Minibinder design against a TetR family regulator from Pediococcus claussenii

The target was a TetR family transcriptional regulator from Pediococcus claussenii.

Target sequence: MYSDKIFTIKADKRNAITNALLTEFSNYSLADSQVARIVKDANISRGAFYNYFKDLSEAYQYLYGLALKDIHSNITHNPTLSSVDFVNEVRSFLKSTEKSTYYHFIQMHYRYNESYVAKRVVPADSQNNIHWAQTVLSHEVIRDSLLQPSTTNDRLKQLSFVLEKLED

Starting binder sequence: MEEDEEEKEQLYLVVDFTMYNIKFMMRYGNMTIEQMEKAIERLERLIKRAKKLDMDKDLIEKALKVLEKAEEKLRKAKEREQ

Modelled complex:
Amino acid sequence: MYSDKIFTIKADKRNAITNALLTEFSNYSLADSQVARIVKDANISRGAFYNYFKDLSEAYQYLYGLALKDIHSNITHNPTLSSVDFVNEVRSFLKSTEKSTYYHFIQMHYRYNESYVAKRVVPADSQNNIHWAQTVLSHEVIRDSLLQPSTTNDRLKQLSFVLEKLED
Amino acid sequence: MEEDEEEKEQLYLVVDFTMYNIKFMMRYGNMTIEQMEKAIERLERLIKRAKKLDMDKDLIEKALKVLEKAEEKLRKAKEREQ
Repeated sequence: MYSDKIFTIKADKRNAITNALLTEFSNYSLADSQVARIVKDANISRGAFYNYFKDLSEAYQYLYGLALKDIHSNITHNPTLSSVDFVNEVRSFLKSTEKSTYYHFIQMHYRYNESYVAKRVVPADSQNNIHWAQTVLSHEVIRDSLLQPSTTNDRLKQLSFVLEKLED
Repeated sequence: MEEDEEEKEQLYLVVDFTMYNIKFMMRYGNMTIEQMEKAIERLERLIKRAKKLDMDKDLIEKALKVLEKAEEKLRKAKEREQ
């Protein structure tokens, strides 16, 4: 989860910090990231960095939340979980991500850093097997499509075919 | 006065940010019961602050709707775990 402290500063300073985080986490995995590069890039002290973020993980979660908000701002969400609507939302997410300034950051996220945000828990609940399949399969389609974009259309066709069969 | 307006803008940003993160977690099933509980508690505190500052009614209404949906999803998740 994120800290409120980063929102207590003026917008131009917050944007400078955000841009430095974006540059760092687009070019380095979280494990290889350095506060030293971030603070130099943002023109802040190391002390100021730790006033806003407890550690790199908290700074990462802040940026990840901003990225998701940006990517989803252009997506129409249907309230239903039908397989057709779900596949269309996955397609829209991939298209929005590809156009986003966060594109390379999200690619790095799926390549190296998924463990540093919310723990992904797929429910062992037999009451909604379609939801389980949607969750597991869509994650793999998103990850693999972002890491190998030329395969996106084929992977979405696979997802659509399988989910429609399960609804039968 | 400027401090009060700045506090409202900062709170707006964090409420808006929190709402989107909860919506994402609910939509894509990427959270534990404990994470959902923490997210709900955070949004509840933010809504209370927003009401105290007499902030925009539309923001508060949207945040309450997100909170209601999140609480319902949490209740259903707890029933399945027994």

All structures and outcomes here were computed, so each verdict reflects a modelled interface and not a measurement.

The first mutant was Q10E+F17L. In the starting design, the initial baseline, binder Gln10 lay against target Phe7 and Thr8 and hydrogen-bonded to the Thr8 backbone, while Phe17, also on helix 1, sat among target Tyr2, Phe7, Tyr62, Gly65 and Leu66. Predicted binding was weaker. The mutant could not be placed reliably on the target. Leucine may have underfilled the ring's site, but the changes were not tested separately.

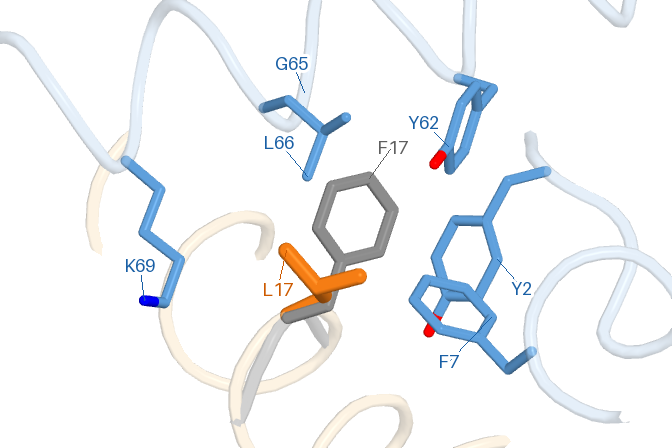
F17L overlaid on the baseline pose near target Tyr2, Phe7, Tyr62, Gly65 and Leu66, with the old side chain gray, the new one orange and target residues blue. Dashes in these pictures mark polar contacts in a single prediction; the text counts only contacts that most of the models share.

F17Y+R42Y changed the same phenylalanine along with Arg42 on binder helix 2, which touched target Tyr2, hydrogen-bonded to its backbone and formed a salt bridge with Asp4. The pair was predicted to diminish binding. Again no dependable pose emerged, leaving no contacts to explain the result.

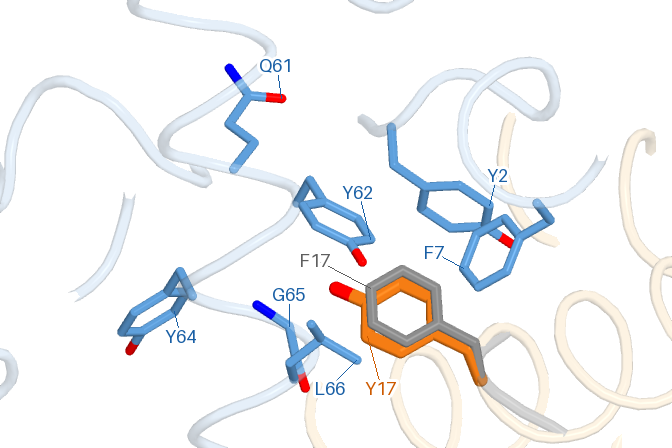
F17Y overlaid on the baseline pose near target Tyr2, Phe7, Tyr62, Gly65 and Leu66.

Y20F removed the hydroxyl from a helix 1 tyrosine that rested on target Lys69. Predicted binding was stronger, and this became the baseline. Phe20 reached target Leu68 and His72 as well as Lys69. Elsewhere, binder Val14 met target Asp4, Asn21 hydrogen-bonded to target Tyr2, and Arg27 touched target His77. A nonpolar ring probably settled more easily into this largely greasy patch.

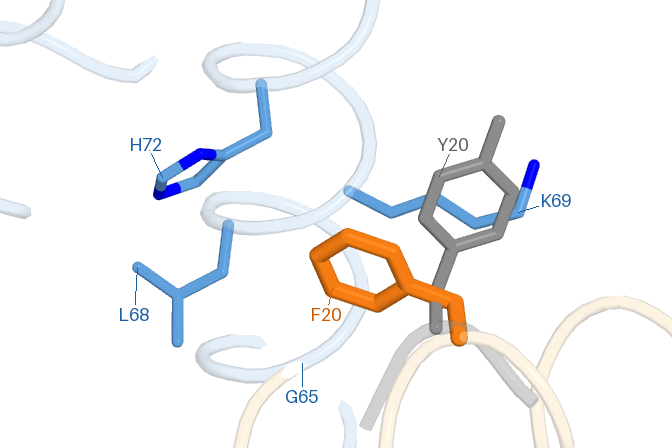
Y20F beside target Leu68, Lys69 and His72.

R27G deleted a helix 1 side chain that lay against target His77 and Leu81, hydrogen-bonded to the Asn78 backbone and paired with Glu89. The change was predicted to diminish binding. Gly27 made no lasting contact, and binder Tyr28 lost target His72. Removing the long, charged side chain likely freed this end of the helix from the target.

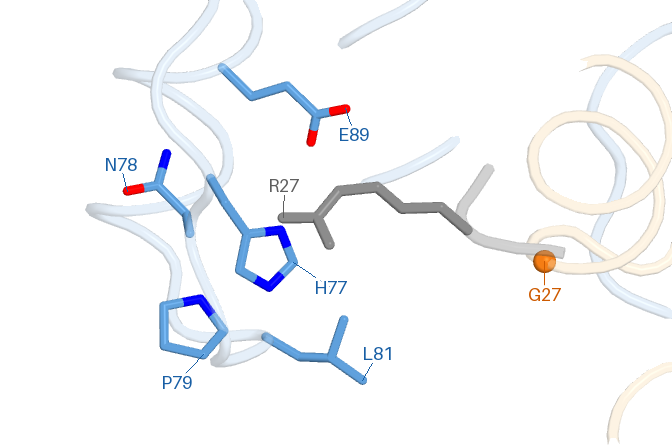
R27G with target His77, Asn78, Leu81 and Glu89.

In V14A+R42K, the original binder valine touched target Asp4 and Phe7, and the arginine engaged Met1, the Tyr2 backbone and Asp4. Predicted binding was about the same, so the baseline stayed. Ala14 kept only Phe7, and Lys42 only the backbone hydrogen bond, while binder Phe17 gained target Tyr62 and Asn21 leaned on target Tyr2. Either the Asp4 salt bridge mattered little here or the gains offset its loss.

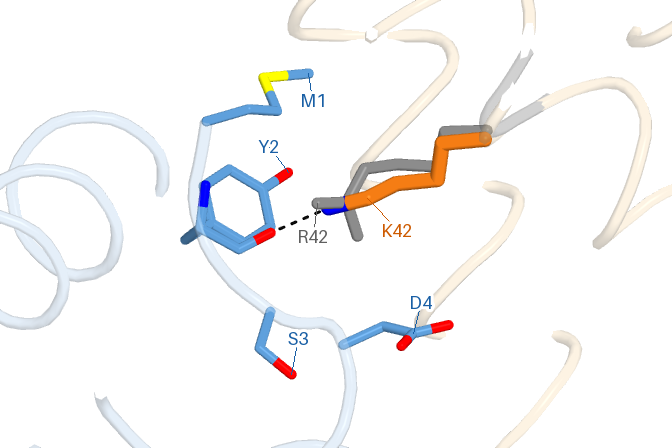
R42K near target Met1, Tyr2 and Asp4.

Q35A+K38E altered helix 2, where binder Gln35 had no persistent target contact and Lys38 only grazed target Met1. This mutant was predicted to boost binding, and both changes were carried forward. Ala35 stayed clear of the target, while Glu38 settled against Met1. A negative charge may suit the target's amino terminus, and alanine may steady the helix, but neither change could be credited alone.

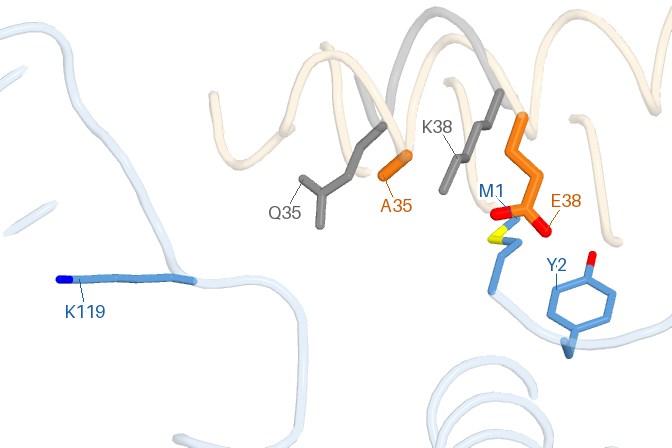
Q35A+K38E with target Met1, Tyr2 and Lys119.

F20H replaced the binder ring that spanned target Leu68, Lys69 and His72. Predicted binding weakened. His20 retained only Lys69, although binder Phe17 picked up target Tyr62. Histidine thus resembled the original tyrosine, suggesting that this site preferred a ring without polar atoms.

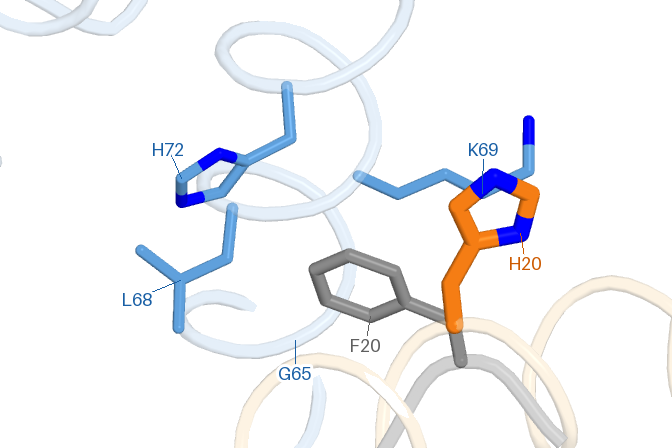
F20H beside target Leu68, Lys69 and His72.

N30Q lengthened a binder loop residue that rested against target Arg120. It left predicted binding essentially unchanged and was not kept. Gln30 brushed target Tyr64, Ala118, Lys119 and Arg120, apparently too lightly to add anything.

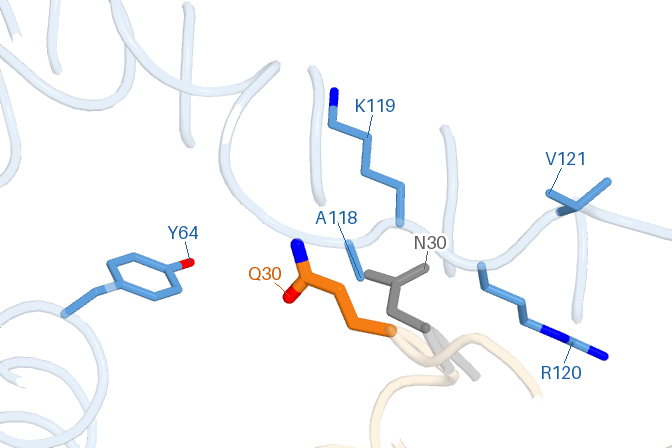
N30Q near target Tyr64, Ala118, Lys119 and Arg120.

R27Q changed the binder arginine that contacted target His77, Asn78, Leu81 and Glu89. The result was weaker predicted binding. Gln27 lost those partners and merely skimmed target His131. Together with the glycine mutant, this suggested that the position needed arginine's reach, its positive charge or both.

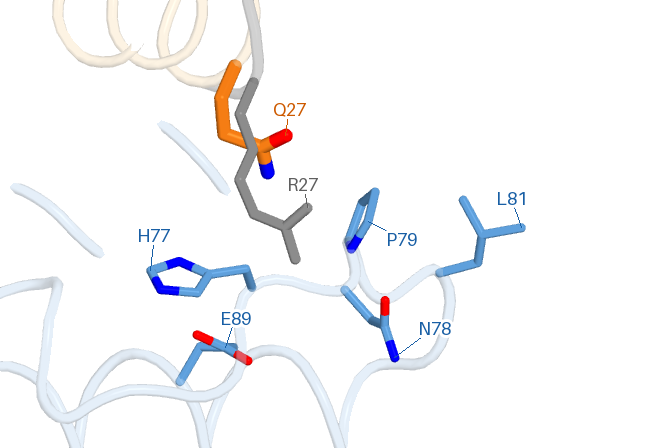
R27Q with target His77, Asn78, Leu81 and Glu89.

L13R swapped a helix 1 leucine that was in faint contact with target Phe7 and Arg14. It was predicted to diminish binding. Binder Arg13 ended up close to target Arg14, so repulsion between the positive charges was the likely cause.

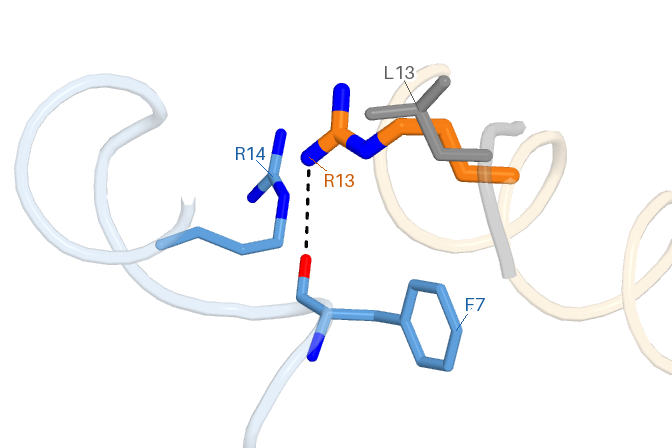
L13R next to target Phe7 and Arg14.

V14H replaced a binder valine that touched only target Phe7 in the current baseline. Predicted binding was much stronger, and the mutant became the new baseline. His14 fitted against target Tyr2, Asp4 and Phe7 and hydrogen-bonded to Tyr2, while binder Asn21 gave up its own bond to that tyrosine. Binder Phe20 and Phe24 both reached target Ile75, and Glu38 bonded to the target Met1 backbone. A flat, polar ring probably suited this mix of aromatic and acidic neighbors and helped seat the whole helix.

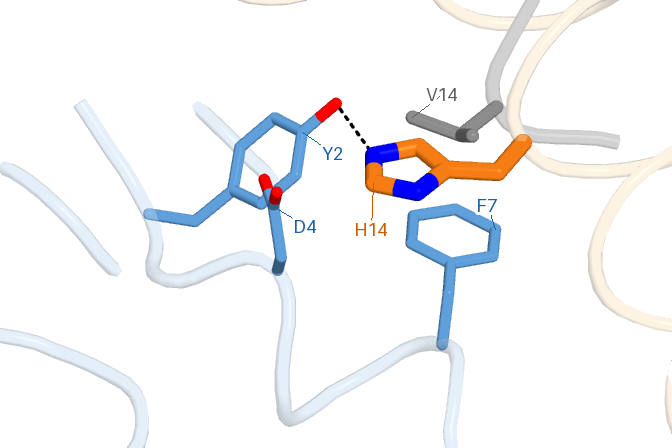
V14H among target Tyr2, Asp4 and Phe7.

G29L+E38I changed a binder loop glycine with no regular target partner and the glutamate that touched and hydrogen-bonded to target Met1. Predicted binding came out weaker. Leu29 met target His131 and formed a backbone hydrogen bond with Val121, while Ile38 touched Met1 without bonding to it. Despite gains elsewhere, including a salt bridge from binder Arg80 to target Asp125, His14 lost target Tyr2 and Phe20 lost target Ile75. The new contacts apparently did not repay those losses, though either change could have been responsible.

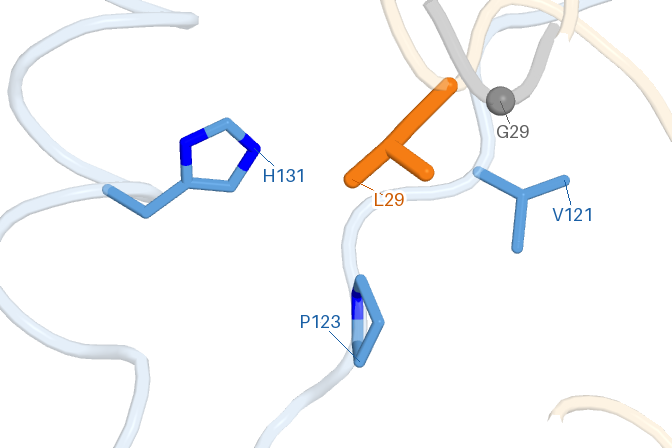
G29L near target Val121, Pro123 and His131.

F17Y+G29Y put tyrosines in place of that free glycine and of binder Phe17, which sat among target Tyr2, Phe7, Tyr62, Gly65 and Leu66. Predicted binding held roughly level, and the baseline was retained. Tyr17 kept most of those neighbors and hydrogen-bonded to the Tyr62 backbone, and Tyr29 lay against target Pro123 and His131. Binder Arg27 gained target His77, but Phe20 and Phe24 lost target Ile75. Tyrosine could evidently fit at 17, hinting that R42Y had hurt the earlier pair, although the baselines differed.

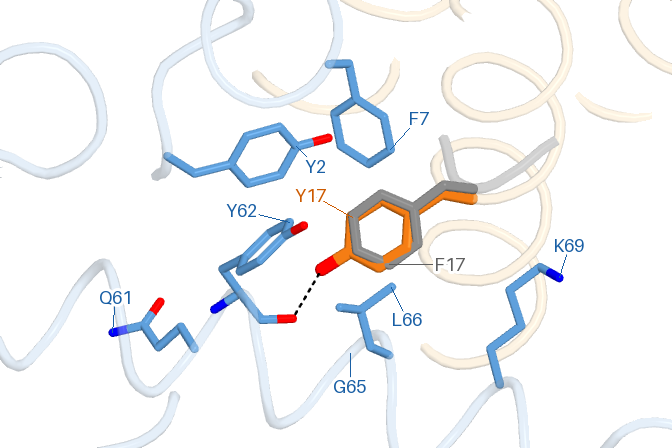
F17Y among target Tyr2, Phe7, Tyr62, Gly65 and Leu66.

F24W enlarged a helix 1 ring that contacted target Leu68, His72 and Ile75. There was little change in predicted binding, and the mutant was not adopted. Trp24 kept Leu68 and His72, but both it and binder Phe20 were without Ile75, and Gln10 lost target Thr8. The site seemed to tolerate extra bulk without rewarding it.

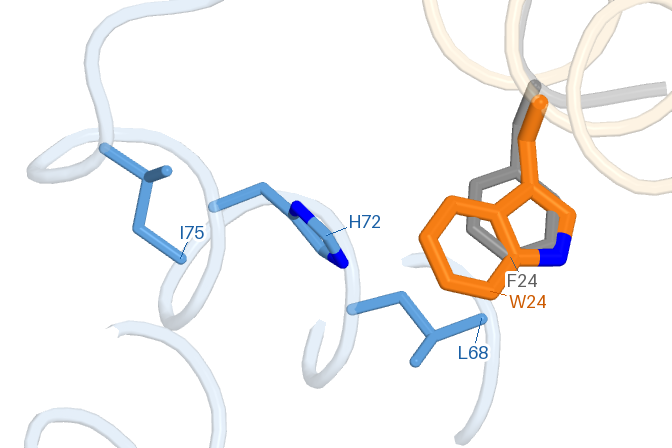
F24W beside target Leu68, His72 and Ile75.

H14I replaced the binder histidine that hydrogen-bonded to target Tyr2 and lay against Tyr2, Asp4 and Phe7. This was predicted to diminish binding sharply. Ile14 kept Asp4 and Phe7 but not Tyr2. Binder Gln10 and Glu38 lost their bonds to the target backbone at Ile9 and Met1, and Arg42 no longer rested on target Tyr2. Like valine and alanine, isoleucine offered no ring or polar group, which may have left the target's first residues less securely held.

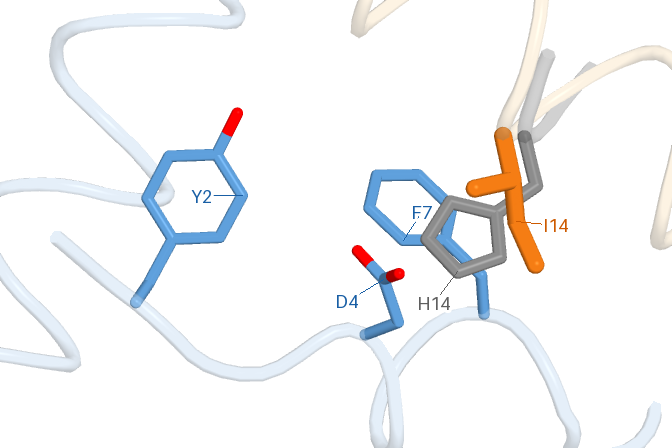
H14I among target Tyr2, Asp4 and Phe7.

F17H+R42M changed the binder ring lodged among target Tyr2, Phe7, Tyr62, Gly65 and Leu66, and the arginine that held Tyr2 and Asp4. Predicted binding was far weaker. His17 hydrogen-bonded to Tyr2 and kept Phe7 and Gly65 but lost Tyr62 and Leu66, while Met42 simply touched Asp4. Binder Arg27 gained target His77, but the contacts with target Ile75 and the bond from Glu38 to target Met1 disappeared. Poorer filling at 17 and lost hydrogen bonding at 42 were both plausible causes.

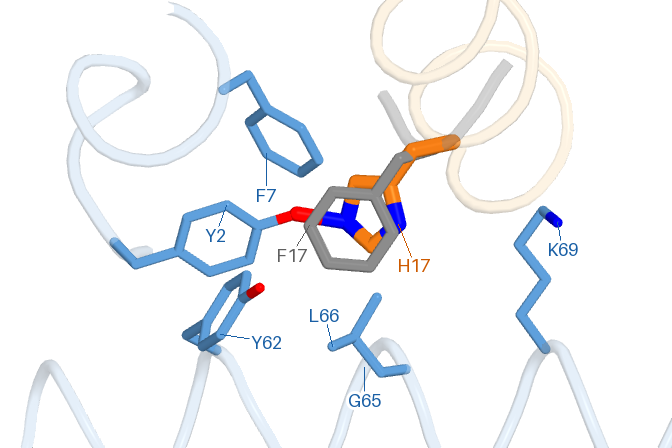
F17H among target Tyr2, Phe7, Tyr62, Gly65 and Leu66.

The best design overall carried V14H+Y20F+Q35A+K38E. Its predicted binding was much stronger than that of the starting design, and its interface was modelled with confidence.

Final binder sequence: MEEDEEEKEQLYLHVDFTMFNIKFMMRYGNMTIEAMEEAIERLERLIKRAKKLDMDKDLIEKALKVLEKAEEKLRKAKEREQ

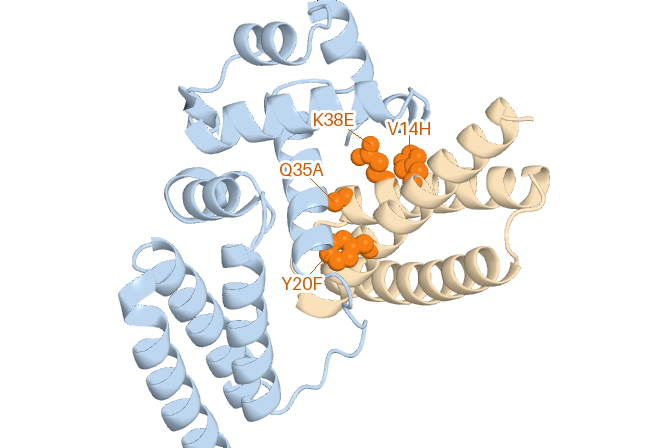
The final complex, with the target pale blue, the binder pale orange and the side chains that differ from the start as orange spheres.

The predictions favored a binder that laid a row of rings along the target on helix 1 and secured both ends with polar contacts. Position 14 did best with histidine, which bonded to target Tyr2 while touching Asp4 and Phe7. Position 17 suited phenylalanine, or possibly tyrosine, against target Tyr2, Phe7, Tyr62, Gly65 and Leu66. Position 20 preferred phenylalanine over target Leu68, Lys69, His72 and Ile75, and position 24 accepted phenylalanine or tryptophan. Position 27 called for arginine, which in the final design reached the target loop at Ile75, Thr76 and Asn78 and paired with Glu89.

On helix 2, the favored design held target Met1 with Glu38, and target Tyr2 and Asp4 with Arg42, though neither position was varied alone and lysine appeared tolerable at 42. Binder Gln10 at the target Ile9 backbone, and salt bridges from Asp16 to target Lys69 and from Arg45 to target Asp4, also contributed contacts whose individual worth went untested.

The predictions argued against positive charge at binder position 13 near target Arg14, aliphatic side chains at 14, polar rings at 20, and shorter, neutral residues at 27. Leucine or histidine at 17 and tyrosine or methionine at 42 were suspect, but appeared only in paired changes. Larger residues at loop positions 29 and 30 reached new parts of the target without any predicted gain in the mutants tried.